Nanobody design against the DUF1330 domain-containing protein from Flavobacteriales bacterium

The target is a DUF1330 domain-containing protein with this sequence: MKAFGIFDVLSIHDEEGMARYREQVVPVVERFGGRYVAVGGPLEPVEGAERPTFPVIIEFPDMDCARAWYGSAEYAELKDLRHRSAHTQAYFLQAII

The starting nanobody, numbered sequentially and not by an antibody scheme, is: QVQLVESGGGLVRTGGSLRLSCAASGSSIEYAEYKWYRQAPGLQREWIATIDTYGTTTYASSVEGRFTGSRENEETVYLYLNNLEPEDTAVYYCEVFVLETYRGYWGQGTQVTVSS

All structures and outcomes described here are a model's predictions, unverified by experiment.

Step 1 makes the binder replacements Lys35Asn, Tyr54Ala, Phe97Glu and Leu99Ile, which are predicted to destabilize the complex greatly. In the starting design, Lys35 forms a salt bridge with target Glu15, while Phe97 and Leu99 rest against target Phe54. Losing the charge pair and putting a carboxylate beside that ring may both hurt, but the variant has no reliable pose to inspect.

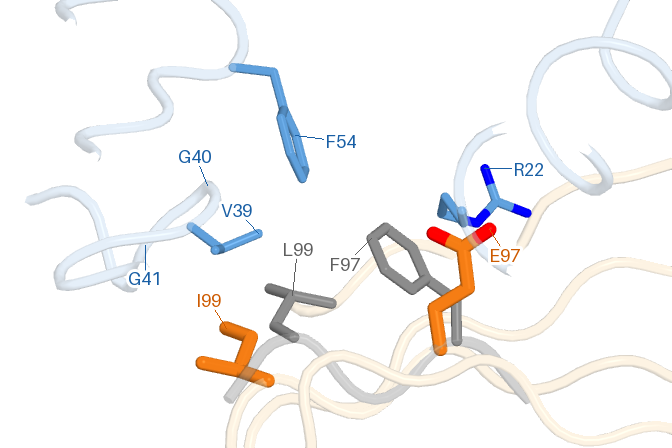
Phe97Glu and Leu99Ile overlaid on the earlier pose, with old side chains gray, new ones orange, and target residues including Arg22, Val39 and Phe54 blue. The close-ups each come from a single predicted structure, whose polar contacts are dashed; the text follows the consensus of the predictions, so the two can differ.

Step 2 tries Leu99Ala, Glu100Asn and Thr101Asp in CDR3, and the calculation strongly disfavors them. Alanine removes most of the side chain that meets target Val39 and Phe54, but the variant's placement is uncertain and the cause stays open.

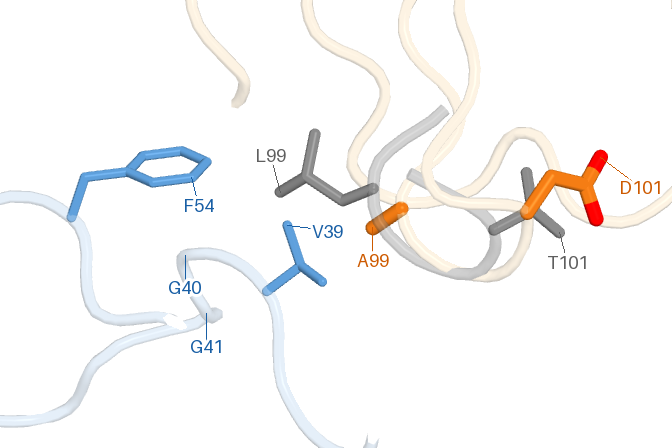
Leu99Ala and Thr101Asp with target Val39, Gly40, Gly41 and Phe54.

Step 3 combines Lys35Arg, Phe97Glu and Leu99Lys, and is predicted to impair binding severely. No dependable pose emerges. Two hydrophobic side chains facing target Phe54 become charged, which plausibly makes them costly to bury.

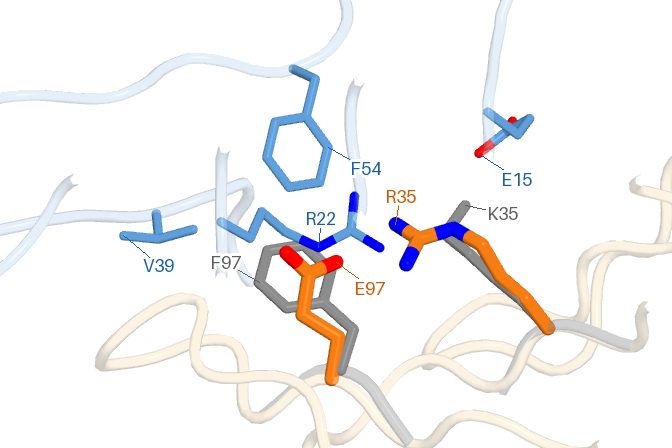
Phe97Glu and Lys35Arg overlaid on the earlier pose, with target Glu15, Arg22, Val39 and Phe54.

Step 4 brings Ile29Val, Ala32Gly and Glu33Gln in CDR1 with Gly104Ala in CDR3, a set computed to be very unfavorable. Only Glu33 reaches the target beforehand, brushing its Phe54, and the variant cannot be placed reliably, so contacts do not explain the result.

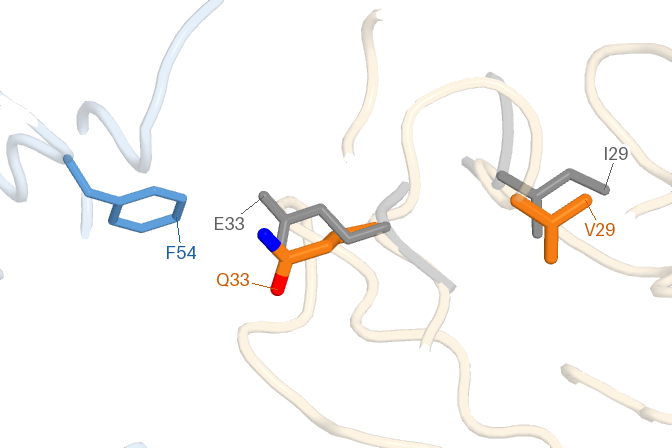
Glu33Gln and Ile29Val overlaid on the earlier pose, with target Phe54.

Step 5 introduces Thr53Val, Phe97Ile and Val98Leu. They are predicted to stabilize the complex, and this variant replaces the starting design as the current lead. In CDR2, Val53 and Tyr54 now lie against target Pro42, whose nonpolar ring should suit a methyl better than threonine's hydroxyl. Ile97 stays against target Arg22 but gives up target Phe54, Leu98 makes no lasting contact, and binder Tyr102 loses target Tyr21. The Pro42 contacts may explain the gain, though no replacement is isolated.

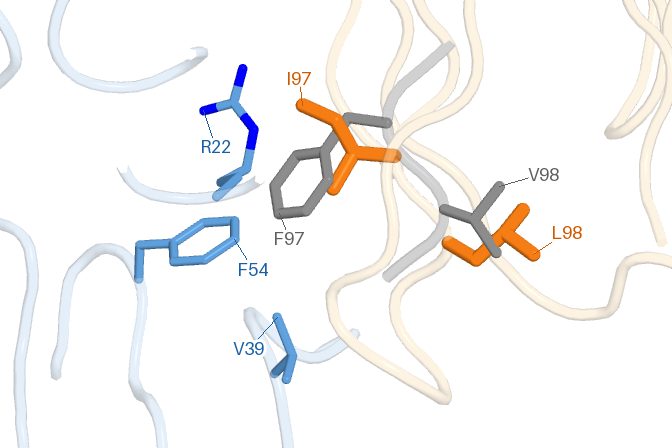
Phe97Ile and Val98Leu with target Arg22, Val39 and Phe54.

Step 6 applies Thr50Leu, Val53His, Tyr54Phe and Leu99Val, which are predicted to be highly damaging. The pose is unresolved. In the current lead, Tyr54 hydrogen-bonds to the backbone of target Leu43, so losing its hydroxyl may matter, as may placing a polar histidine at target Pro42.

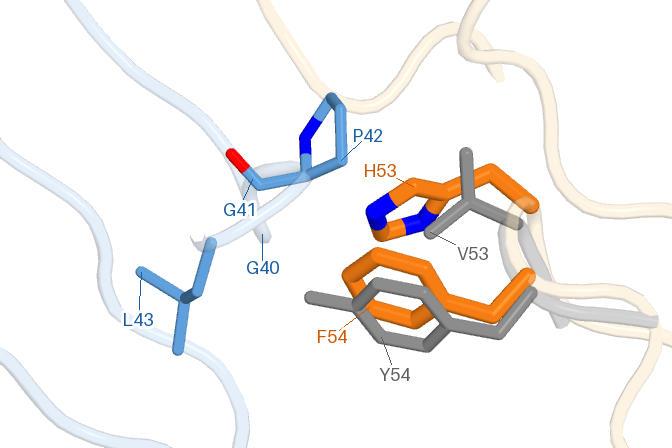
Tyr54Phe and Val53His overlaid on the earlier pose, with target Gly40 through Leu43.

Step 7 joins Glu33Gln to Leu99Ala, Glu100Asn and Thr101Asp. The set is predicted to improve binding and becomes the current lead. Leu99 had only glancing contacts after step 5, whereas Ala99 forms a backbone-to-backbone hydrogen bond with target Val39, perhaps because a small side chain lets the loop approach. Gln33, Asn100 and Asp101 touch the target lightly. Binder Tyr37 gains a hydrogen bond to target Arg22, and Tyr102 trades target Val25 for Tyr21. The same CDR3 replacements were disfavored in step 2, so their effect appears to depend on Gln33, the step 5 replacements, or both.

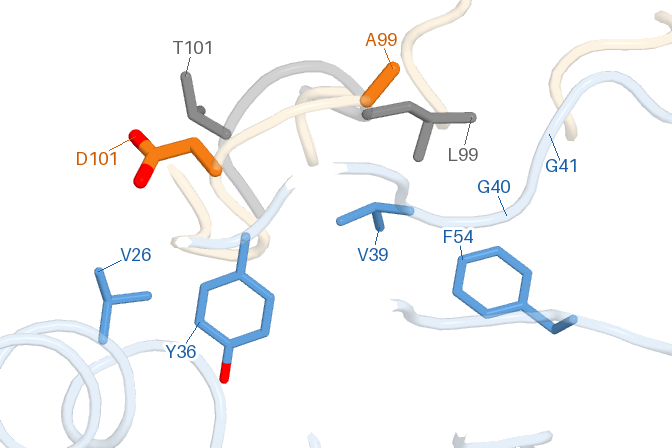
Leu99Ala and Thr101Asp with target Val26, Tyr36, Val39 and Phe54.

Step 8 tests Tyr54Glu, Leu98Met and Gly104Val, and is strongly disfavored by the calculation. Val104 gains contact with target Arg22 and Glu23, but Glu54 leaves target Pro42 and Leu43, and Val53 also loses Pro42. The CDR2 losses probably outweigh the new contact.

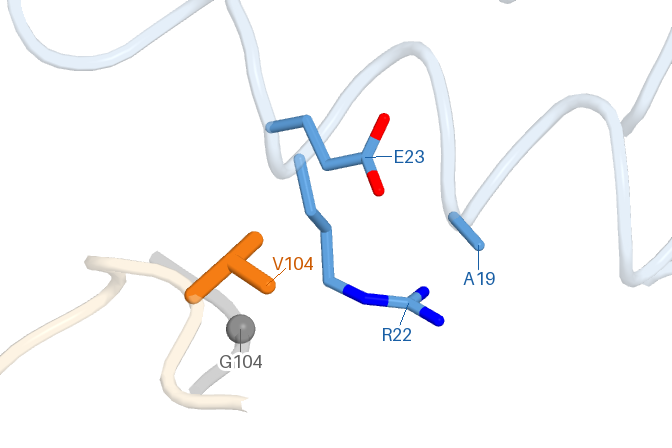
Gly104Val with target Ala19, Arg22 and Glu23.

Step 9 makes Val53Ile, Leu98Gln and Asp101Glu, which are computed to be unfavorable. Ile53 reaches target Gly41 as well as Pro42, but Tyr54 loses its Pro42 contact and Ala99 its bond to target Val39. The longer Glu101 also approaches the like charge of target Glu30. A new salt bridge from binder Arg45 to target Glu16 apparently does not compensate.

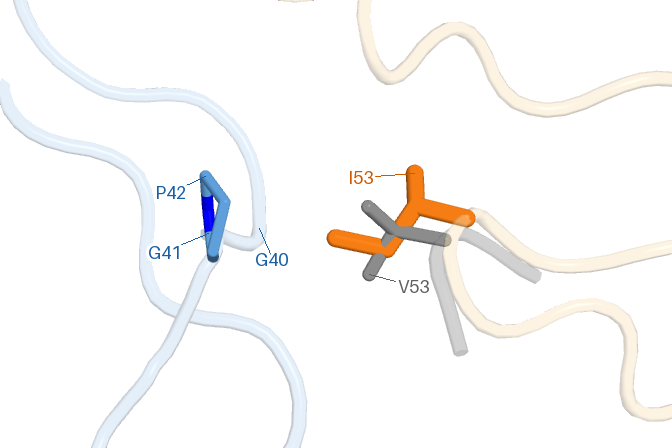
Val53Ile with target Gly40, Gly41 and Pro42.

Step 10 pairs the reversions Ala99Leu and Asp101Thr with Gly104Ser. The prediction is a large destabilization of the complex. Leucine might obstruct the backbone's approach to target Val39, though there is no trustworthy pose to confirm it.

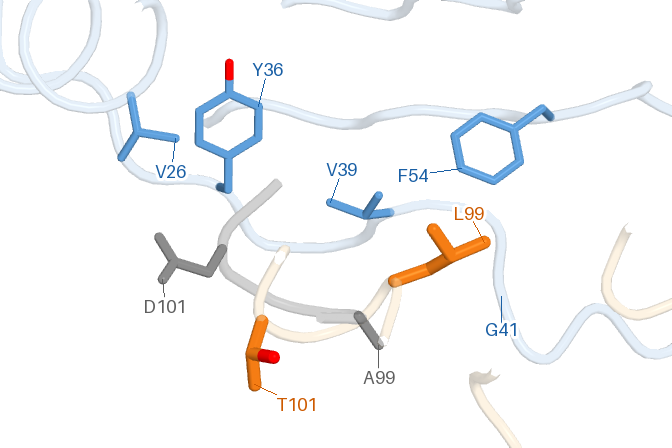
Ala99Leu and Asp101Thr with target Val26, Tyr36, Val39 and Phe54.

Step 11 uses Tyr54Leu, Ala99Gly and Asn100Ser, and is predicted to impair binding greatly. Although hydrophobic, Leu54 keeps neither of tyrosine's contacts with target Pro42 and Leu43. Gly99 loses the hydrogen bond to target Val39, and Ser100 has no lasting contact, so both loops appear to loosen.

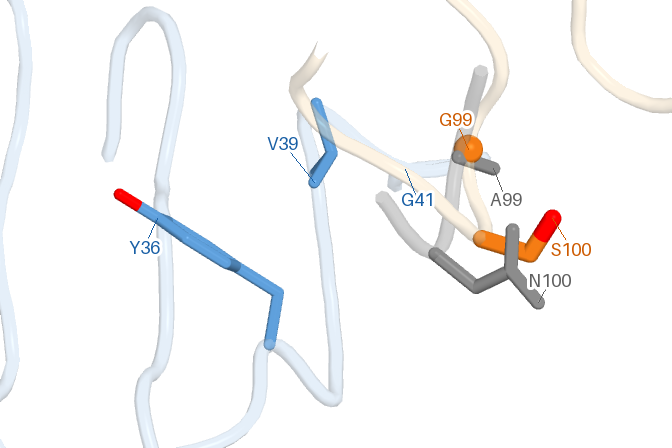
Ala99Gly and Asn100Ser with target Tyr36, Val39 and Gly41.

Step 12 consists of Lys35Arg, Asp101Ser and Arg103Phe, which the calculation heavily disfavors. In the current lead, Lys35 pairs with target Glu15 while lying against target Arg22, and Arg103 rests on target Val26. A bulkier cation beside Arg22 could be hard to accommodate, but the variant's contacts are unknown.

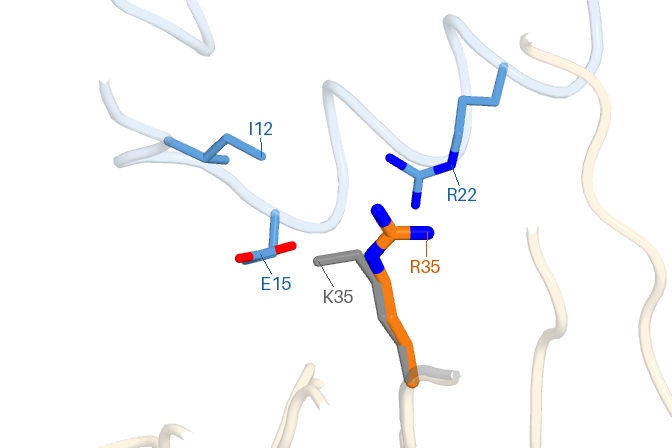
Lys35Arg overlaid on the earlier pose, with target Ile12, Glu15 and Arg22.

Step 13 introduces Gln33Leu, Ile97Leu, Leu98Trp and Tyr102Arg, together predicted to be very damaging. The model finds no convincing placement. Tyr102 ordinarily nestles among target Tyr21, Arg22, Tyr36 and Val39, and arginine would remove that ring while bringing a positive charge near Arg22.

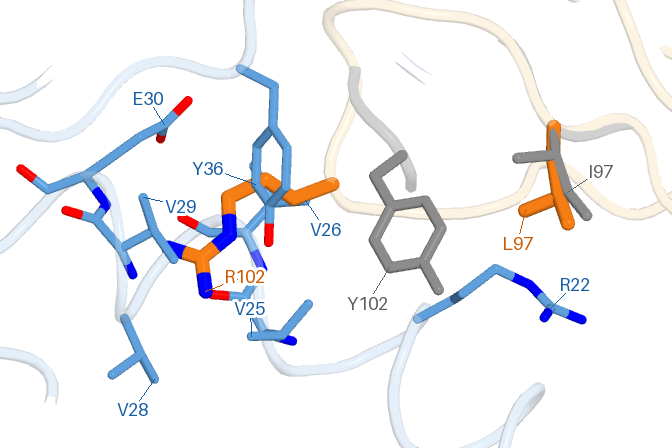
Tyr102Arg and Ile97Leu overlaid on the earlier pose, with target Arg22, Val25, Val26 and Tyr36.

Step 14 tries Ile97His, Asp101Thr and Tyr102His, and is computed to be highly unfavorable. The pose is again uncertain. Ile97 and Tyr102 both lie against target Arg22, and the more polar histidines may reproduce that packing poorly.

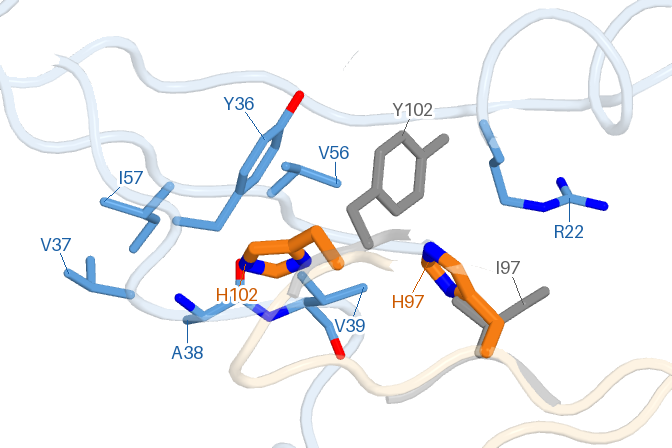
Tyr102His and Ile97His overlaid on the earlier pose, with target Arg22, Tyr36 and Val39.

Step 15 combines Tyr54Ser, Asn100Tyr and Asp101Glu, which are predicted to destabilize the complex sharply. Ser54 loses target Pro42 and Leu43, and Val53 comes off Pro42, while Tyr100 and Glu101 merely graze target Tyr36 and Val39. As in step 8, the missing Tyr54 is a likely contributor.

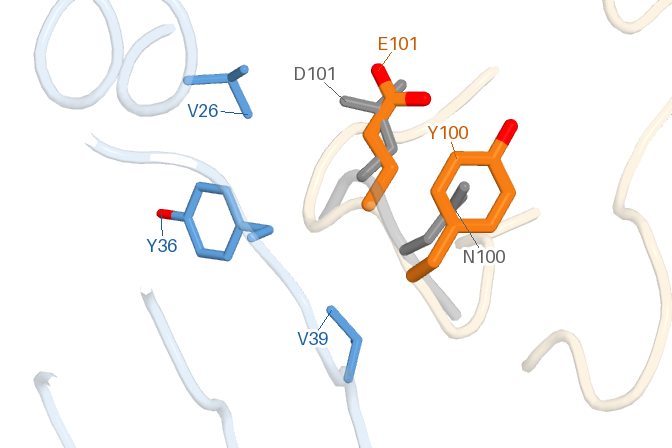
Asp101Glu and Asn100Tyr with target Val26, Tyr36 and Val39.

Step 16 makes Gln33His, Ala99Gly, Asn100Tyr and Asp101Glu, and is disfavored by the calculation. His33 gains a hydrogen bond to the backbone of target Gly40 and settles against target Phe54. Gly99 keeps the bond to target Val39 this time, while Arg103 loses target Val26. These mixed changes do not clearly explain the outcome.

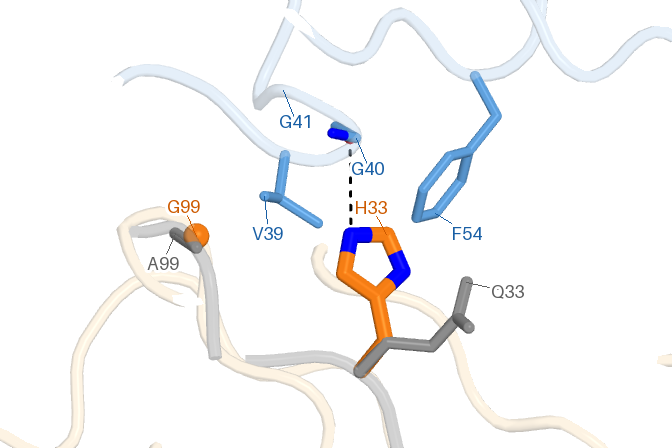
Ala99Gly and Gln33His with target Val39, Gly40, Gly41 and Phe54.

The best design overall is that of step 7, carrying Glu33Gln, Thr53Val, Phe97Ile, Val98Leu, Leu99Ala, Glu100Asn and Thr101Asp. It is computed to be far more favorable than the start, with moderate confidence in its interface. Its sequence is: QVQLVESGGGLVRTGGSLRLSCAASGSSIEYAQYKWYRQAPGLQREWIATIDVYGTTTYASSVEGRFTGSRENEETVYLYLNNLEPEDTAVYYCEVILANDYRGYWGQGTQVTVSS

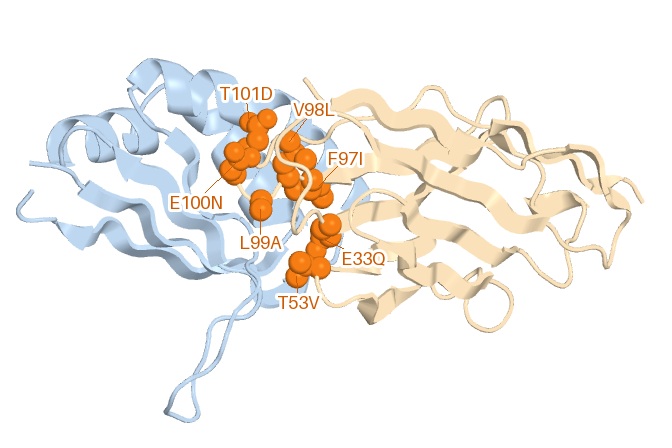
The whole final complex, with the target pale blue, the binder pale orange and side chains that differ from the start as orange spheres.

Against this target, the predictions favor a binder that engages the helical face, the strand at Val39 and the loop at Pro42 together. On the helical face, they favor complementary charges, with binder Lys35 opposite target Glu15 and binder Glu95 opposite target Arg22. Hydrophobic Ile97 and aromatic Tyr102 also meet Arg22, and binder Arg103 covers target Val26. The binder's framework residues Tyr37, Arg45, Trp47 and Trp106 add contacts, though they are never varied. At the strand, the favored design has a small Ala99 whose backbone bonds to target Val39. At the loop, it has nonpolar Val53 and Tyr54, which supplies both a ring for target Pro42 and a hydrogen bond to Leu43.

The predictions disfavor sets that replace binder Lys35, Tyr54 or Tyr102, put charge at 97 or 99, or lengthen Asp101 to glutamate. Every step changes several residues, so these preferences are inferences, and a set disfavored in one background can be favored in another.